# Editing a nanobody against a Sphingopyxis cupin protein

The target is an (S)-ureidoglycine aminohydrolase cupin domain-containing protein from Sphingopyxis, possibly a single domain of it: MVGKAIVAVPNAPKEGKMDTNRTTAPHKLVPLDPAVAIDGLHPLPDPEGAVVQGGARSFYRSADGQIDVGVWQGSAGRVAIAAYPSDELWHIVSGKVYFVSETGEAQSFGAGDCFVLPKGYSGTAEFSDNFRKVYAMSPALGTV

The starting binder is a 112-residue nanobody: EVQLVESGGGLVQAGGSLRLSCVASGISIIGAELAWYRQPPGNERDWVATIFYDMTNYADSVKGRFTVSRDNAKNTLYLQMNSLEPEDTATYYCWDIRQHIWGQGTLVTVSS

Modelled complex:
């Protein structure tokens, strides 16, 4: 589907009451800075109340809410994942993460690795010190 | 332009309850990672609660008394505060963590 997308832009003077500024706004490429400073970490949302701290900076969120892209940084520790609500691409910039699924499958990833944390995944994630990722996720966010 | 606007603060007696609202505009809160922070008078901003979808976490000082939730149809984040104590007196802020957007805050005063 991707290669055939057509942006519908016209401009048809429909009424003049339509909020068409989004379809007529200029698009530009959005750079990401994987090394962006992230001020202040905060405790993650975690059904088990983990003490892992995290912080993020979104660089791009589409107007229709279909994608959110940014940088996330976390402290060392373990968090529980209960039916992860969105598909998320991870590209690890630094550190390591160790997953154990609800069925006991163990998977480890480190700097330079890419993988998808799929919607519905359950298990645990354990982060090393200095963990940082670039992420892309579907932020309409339970609507895919 | 994305904005977050808090409301619902006010003066309440100790033991009372308040519900704060944070209305977002210019962005959907569905799937946003959202938090409540508070700044007591003369002090730094302290984390209160975080929500991402149905996953939540709370500061120990508010566990069991405060509940964070959202209403996606109204594009609104809530903080239900029960059993309020004078130490809960602060300006409360909502924060879209990933967009790095703060609201202007709403003042809660709990009298003893």
């Amino acid at each position: 589907m991707v290669g055939k997308a057509i942006v519908a832009v016209p401009n048809a003077p429909k009424e003049g009451k339509m909020d068409t500024n989004r379809t007529t706004a200029p698009h530009k490429l959005v750079p990401l800075d994987p090394a962006v400073a992230i001020d202040g970490l905060h405790p993650l949302p975690d059904p088990e109340g983990a003490v892992v701290q995290g912080g993020a900076r979104s660089f791009y969120r589409s107007a229709d809410g279909q994608i959110d892209v940014g940088v996330w940084q976390g402290s060392a520790g373990r968090v529980a994942i209960a039916a992860y609500p969105s598909d998320e691409l991870w590209h690890i910039v630094s550190g390591k993460v160790y997953f154990v699924s609800e069925t006991g499958e163990a998977q480890s990833f480190g700097a330079g690795d890419c993988f998808v944390l799929p919607k519905g995944y359950s298990g645990t994630a354990e982060f090393s010190d200095n963990f940082r990722k670039v992420y892309a996720m579907s932020p309409a966010l339970g609507t895919v | 332009e994305v904005q977050l606007v808090e409301s619902g603060g006010g003066l309440v007696q100790a033991g009372g309850s308040l519900r704060l609202s944070c209305v977002a505009s210019g962005i959907s809160i569905i799937g946003a990672e959202l938090a409540w922070y508070r700044q007591p008078p003369g002090n730094e901003r302290d984390w209160v609660a975080t929500i991402f979808y149905d996953m939540t976490n709370y500061a120990d000082s508010v566990k069991g008394r405060f509940t964070v939730s959202r209403d996606n149809a109204k594009n609104t984040l809530y903080l239900q505060m029960n059993s309020l104590e004078p130490e809960d007196t602060a300006t409360y802020y909502c924060w879209d963590i990933r967009q790095h957007i703060w609201g202007q805050g709403t003042l809660v005063t709990v009298s003893s």

The site combines target loops around H42–P47 and Y84–P85 with strand residues such as A56, S58, R61 and M137. The binder's CDR2 lies against the prolines, while CDR3 reaches from target H42 to R61. Numbering runs sequentially along each chain, without an antibody numbering scheme.

All structures and outcomes here are computed, and none has been measured. Each design applies a few binder edits to the baseline, the best design so far.

Design 1. I30N+N57S is predicted to be deleterious. In the baseline, binder I30 rests against target L141, and binder N57 hydrogen-bonds to the backbone of target L44. Asparagine gives up hydrophobic surface, and serine may be too short to reach that backbone. The variant cannot be placed reliably, so both explanations are inferences.

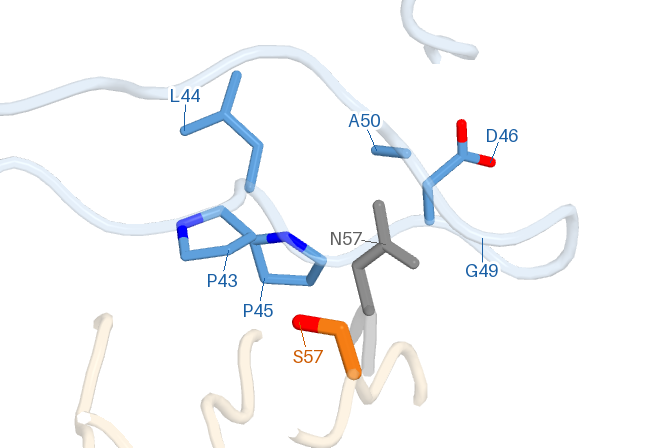
N57S near target L44, P45 and D46, with the old side chain gray, the new one orange and the target's residues blue. Dashes in these pictures mark polar contacts in a single prediction; the text counts only contacts that most of the models share.

Design 2. The prediction for Y53L+N57L is also deleterious. Binder Y53 lays its ring against target P85 and S86, and leucine lacks that flat face. At binder position 57, leucine is about the size of asparagine but has no side-chain group to bond with target L44. Either loss could matter, and no dependable pose emerges.

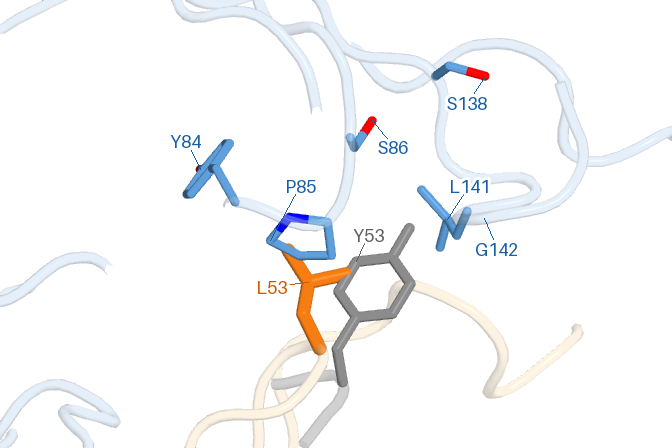
Y53L, laid onto the baseline pose, near target Y84, P85 and S86.

Design 3. G31L+R98G is predicted to be beneficial and becomes the baseline. Binder G31 only grazed target P139, whereas leucine nestles among I67, D68, M137, S138 and P139, plausibly filling unused space. In CDR3, G98 gives up the arginine's contacts with target A56 and Y135 but keeps the backbone-to-backbone hydrogen bond with S58, which needs no side chain. The pose shifts, and binder I30 picks up target G65. The two edits' contributions cannot be separated.

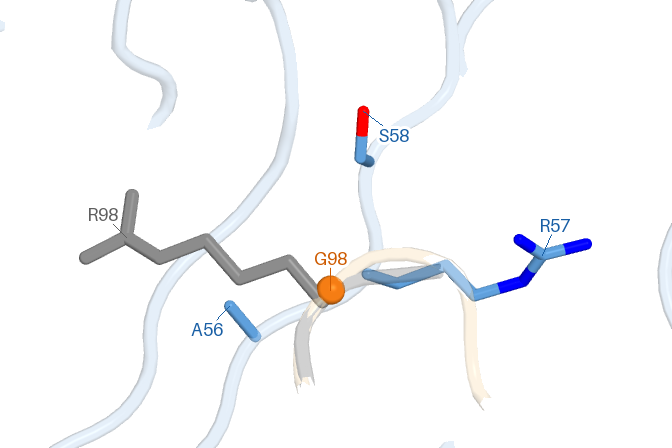
R98G, with the old binder laid onto the new pose, beside target A56, R57 and S58.

Design 4. Q99D+I101Q comes out as deleterious in the prediction. Binder Q99 hydrogen-bonds to target S58 and lies along R61. Aspartate might seem a natural partner for arginine, but this shorter side chain loses the S58 bond and hardly reaches R61. Binder position 101 goes from brushing target K14 to having no consistent contact. As the binder moves, its S28 loses a backbone hydrogen bond to target R61, and its I30 leaves G65.

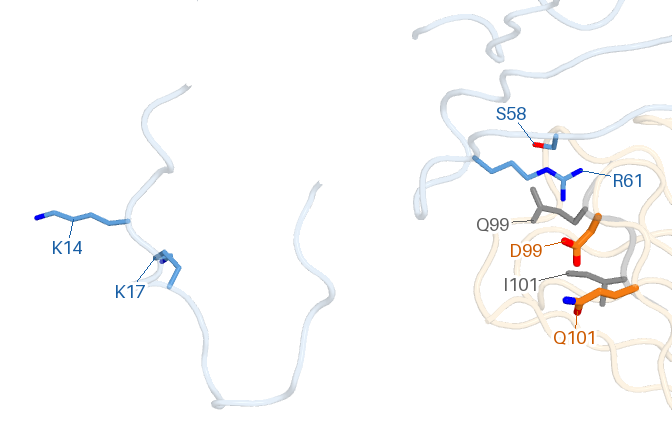
Q99D+I101Q with target K14, K17, S58 and R61.

Design 5. N57Q+D96I is predicted to be strongly deleterious. In this baseline, binder N57 bonds to the backbone of target L44 and D46 and touches P45, while binder D96 forms a salt bridge with target R61. Glutamine keeps the amide but may overshoot, and isoleucine cannot pair with a charge. With no trustworthy pose, the damage cannot be traced to either edit.

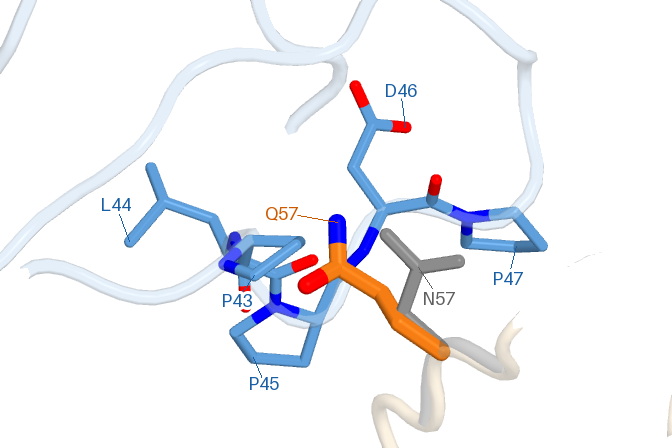
N57Q, laid onto the baseline pose, along target P43–P47.

Design 6. A strongly deleterious result is predicted for L31M+A32E+T50M. Binder L31 occupies the patch around target I67 and M137, binder A32 skims R61, and binder T50 sits against P45. The edits bring longer, more flexible side chains to all these places, which might crowd the interface, but the variant's placement is too uncertain to tell.

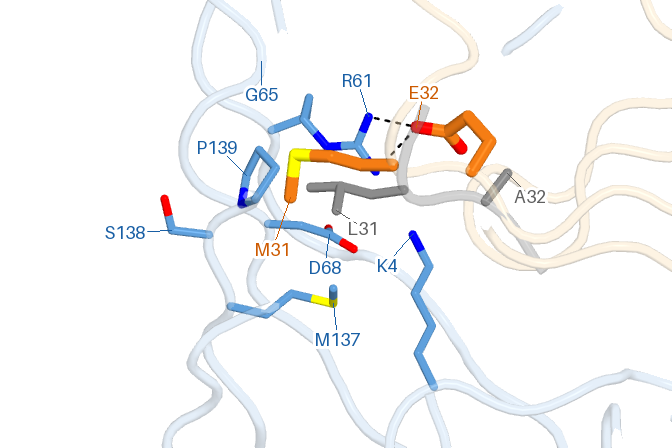
L31M+A32E near target R61, D68, M137, S138 and P139.

Design 7. I27T+I97H is predicted to be beneficial, and both edits carry forward. Binder I27 simply leaned on target R61, and threonine's hydroxyl now hydrogen-bonds to it. Binder H97 stays against target H42, as isoleucine did, and adds a hydrogen bond. Giving polar target residues polar partners may explain the gain, which comes even though the pose shifts and binder Q99 loses its bond to target S58.

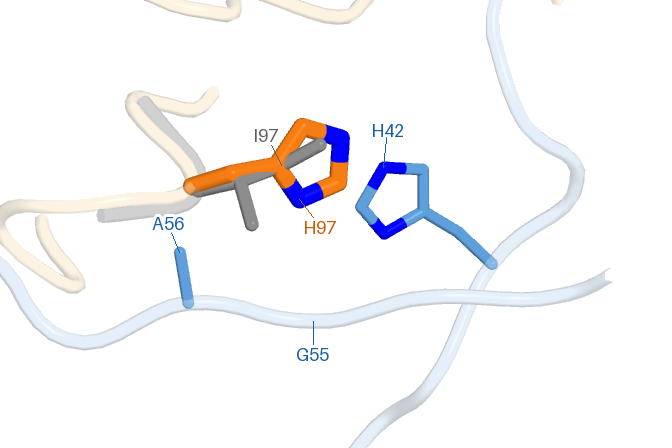
I97H beside target H42, G55 and A56.

Design 8. E33W+Y53F+H97I is predicted to be beneficial and gives the new baseline. Binder E33 hydrogen-bonded to target H42 and touched P45. Tryptophan instead spreads across L44, P45, G54, G55 and A56, where glycines and alanine probably leave room for a broad ring. Binder F53 keeps the tyrosine's contacts with target P85 and S86, and position 97 returns to isoleucine, touching H42 without bonding to it.

In the shifted pose, target H42 gains a hydrogen bond from binder framework residue Y37 and contact with binder W95. Binder N57 packs less against target L44, and binder H100 loses its contacts with A56 and R57. W33 is the most visible change, though this design does not isolate it.

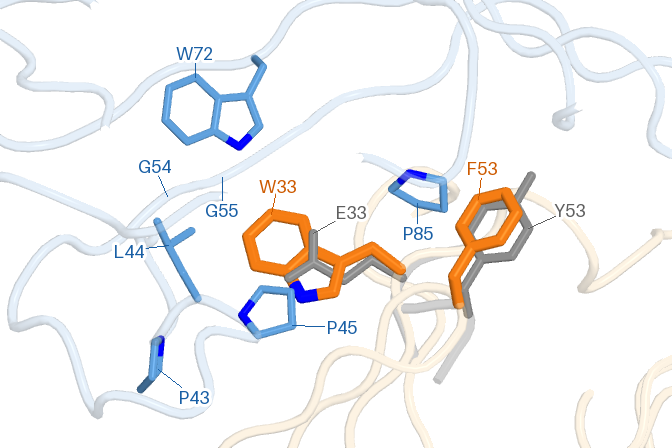
E33W+Y53F among target L44, P45, G54, G55, W72 and P85.

Design 9. L31F+I51F is predicted to be strongly deleterious. Binder F31 keeps target P139 but trades I67, D68, M137 and S138 for G65 and Q66, suggesting that the ring fits the leucine's niche poorly. Binder position 51 loses its faint contact with target P45. A new contact between binder W33 and target W72 does not compensate.

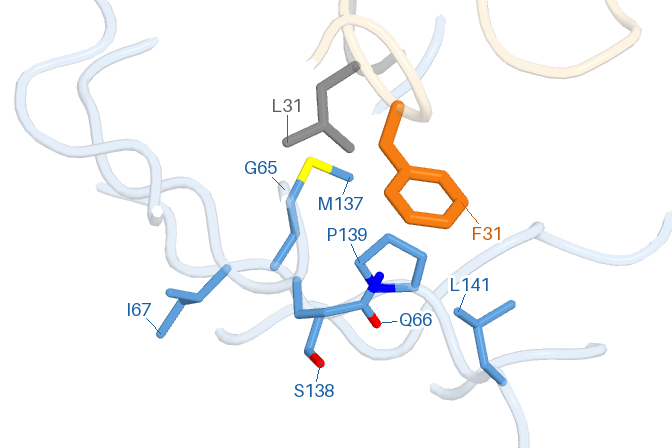
L31F near target G65, Q66, I67, M137 and P139.

Design 10. For A32L+F52L+F53Y, the predicted effect is strongly deleterious, and the pose is unresolved. Binder F52 normally bridges target P45, P85 and M137, a span that leucine may be too small to cover. The other edits enlarge binder A32 near target R61 and restore a hydroxyl near P85. Tyrosine served at position 53 in earlier baselines, so it is unlikely to be unsuitable in every context.

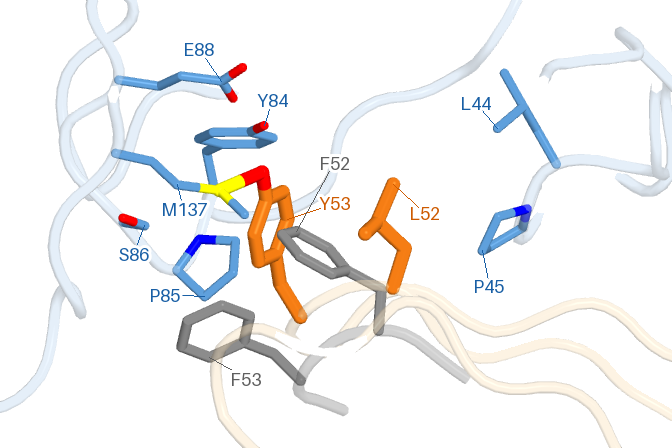
F52L+F53Y near target P45, Y84, P85, S86 and M137.

Design 11. D96S+I97Q is predicted to be strongly deleterious. Serine removes the charge that pairs binder position 96 with target R61, and glutamine replaces the isoleucine against target H42. No reliable pose is found. As in design 5, the large drop accompanies removal of the salt bridge, which suggests that it matters without proving it.

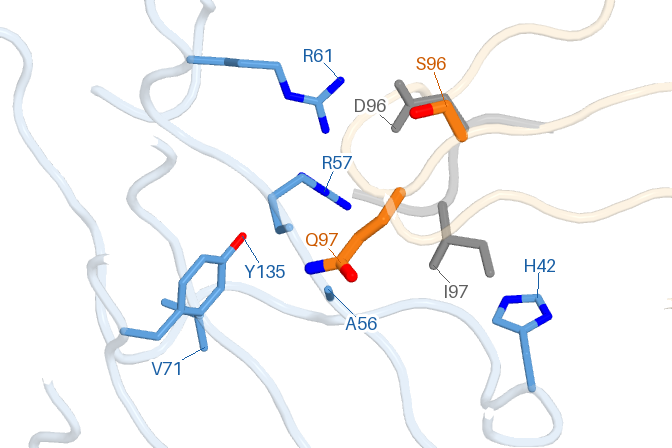
D96S+I97Q, laid onto the baseline pose, near target H42, A56, R57 and R61.

Design 12. I30R+A32L+F53Y is likewise strongly deleterious by prediction. Binder I30 fits against target G65 and P139, whereas arginine only skirts them and Q66. Binder L32 presses more closely on target R61 than alanine did, and Y53 keeps P85 but exchanges S86 for P139. The pose shifts, and binder S28 loses its backbone bond to R61. Extra bulk beside that arginine may disturb how CDR1 sits.

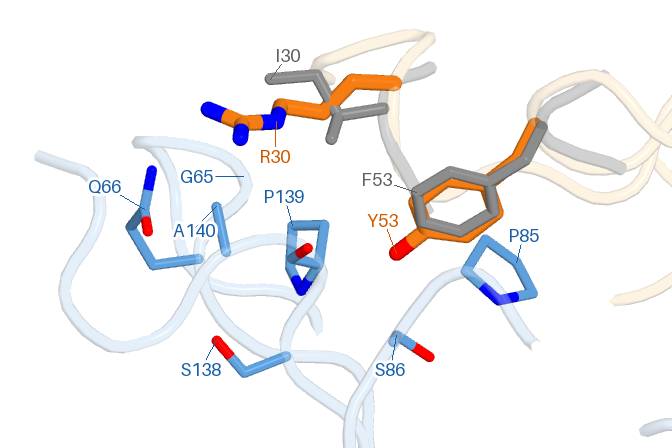
I30R+F53Y near target G65, Q66, P85, S86 and P139.

Design 13. The predicted outcome of A32Y+N57A+D96E is strongly deleterious. Binder E96 preserves the salt bridge with target R61, so that pairing alone is not enough. Binder A57 still touches target P45 but cannot make the bond to L44, and Y32 adds bulk against R61. The binder shifts, separating its S28 from target R61, its L31 from S138 and its W33 from A56.

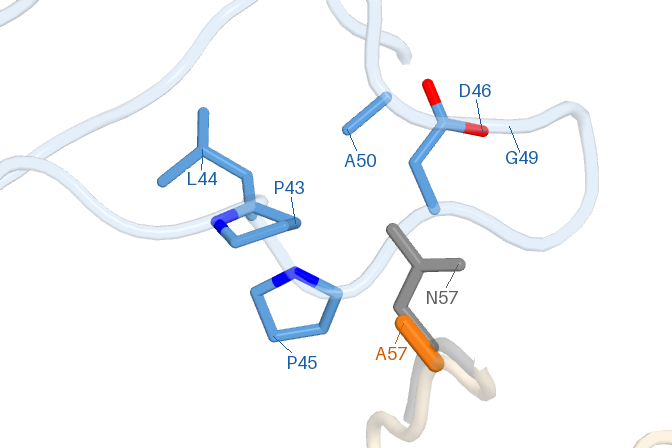
N57A beside target L44, P45 and D46.

Design 14. T27W+F53W is predicted to be strongly deleterious. Binder T27 has only a marginal contact with target R61 in this baseline, and tryptophan makes a fuller one. Binder W53 keeps target P85 but swaps S86 for P139. Binder W33 gains target W72 and binder Y37 packs closer to H42, yet the S28 bond to R61 and the I30 contact with G65 both disappear. The larger rings may add contact at the expense of CDR1's fit.

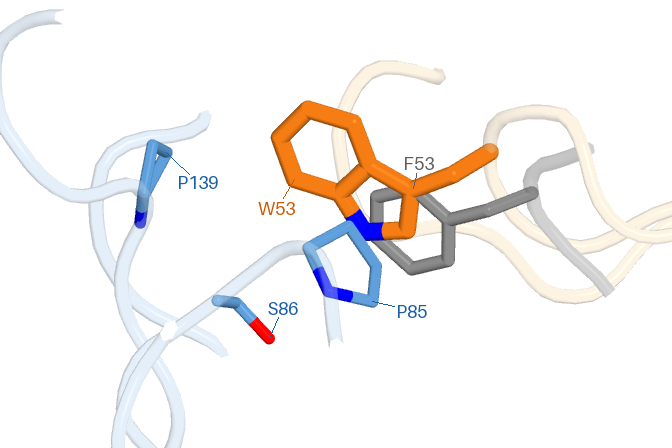
F53W with target P85, S86 and P139.

Design 15. L31F+F52L has a strongly deleterious predicted effect. This time binder F31 retains all the leucine's contacts and adds target G65 and Q66, so the displacement in design 9 cannot be a general explanation. Binder L52 keeps target P45 but loses P85 and M137, and binder I30 loses G65. The missing ring at position 52 is a plausible cause, although F31 may also contribute.

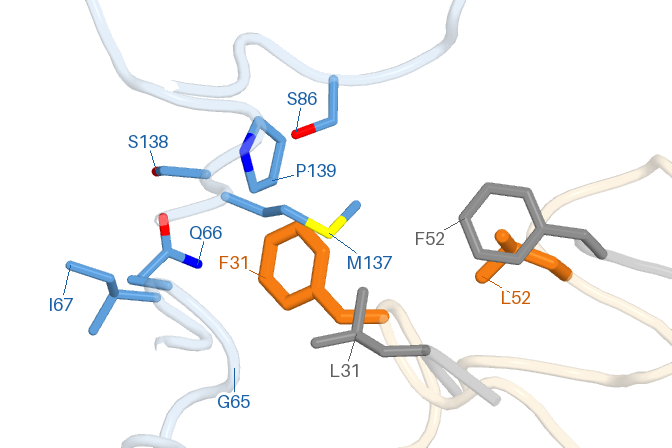
L31F+F52L near target G65, Q66, I67, S86, M137 and P139.

The best design overall is design 8, which carries I27T+G31L+E33W+Y53F+R98G relative to the start. It is predicted to be far better than the starting binder, with moderate confidence in the modelled interface.

Its sequence is: EVQLVESGGGLVQAGGSLRLSCVASGTSIILAWLAWYRQPPGNERDWVATIFFDMTNYADSVKGRFTVSRDNAKNTLYLQMNSLEPEDTATYYCWDIGQHIWGQGTLVTVSS

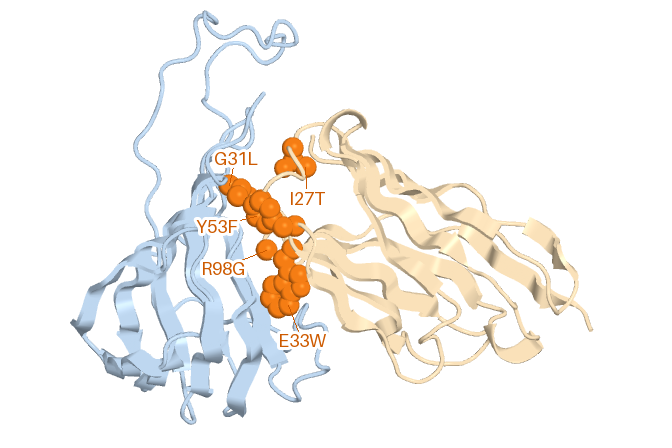
The final complex, with the target pale blue, the binder pale orange and side chains that differ from the start as orange spheres.

Because the edits always came in groups, preferences at single positions remain inferences. The predictions favor a hydrophobic core on the binder: leucine at 31 against target I67 and M137–P139, isoleucine at 30 beside G65 and P139, and tryptophan at 33 across L44, P45 and G54–A56. Phenylalanines at binder positions 52 and 53 cover target P45, P85, S86 and M137, supported by W47, T50 and M55 along the target's prolines.

Around that core, the predictions favor well-placed polar partners. Binder N57 bonds to the backbone of target L44, binder D96 and the S28 backbone engage R61, and binder G98 bonds to S58 through its backbone alone. Target H42 is met by binder Y37, W95 and I97. The changes to avoid are those found only in designs predicted to be worse: replacing binder N57 or D96, shrinking F52, enlarging A32, swapping L31 for phenylalanine or methionine, and putting a polar or charged residue at position 30.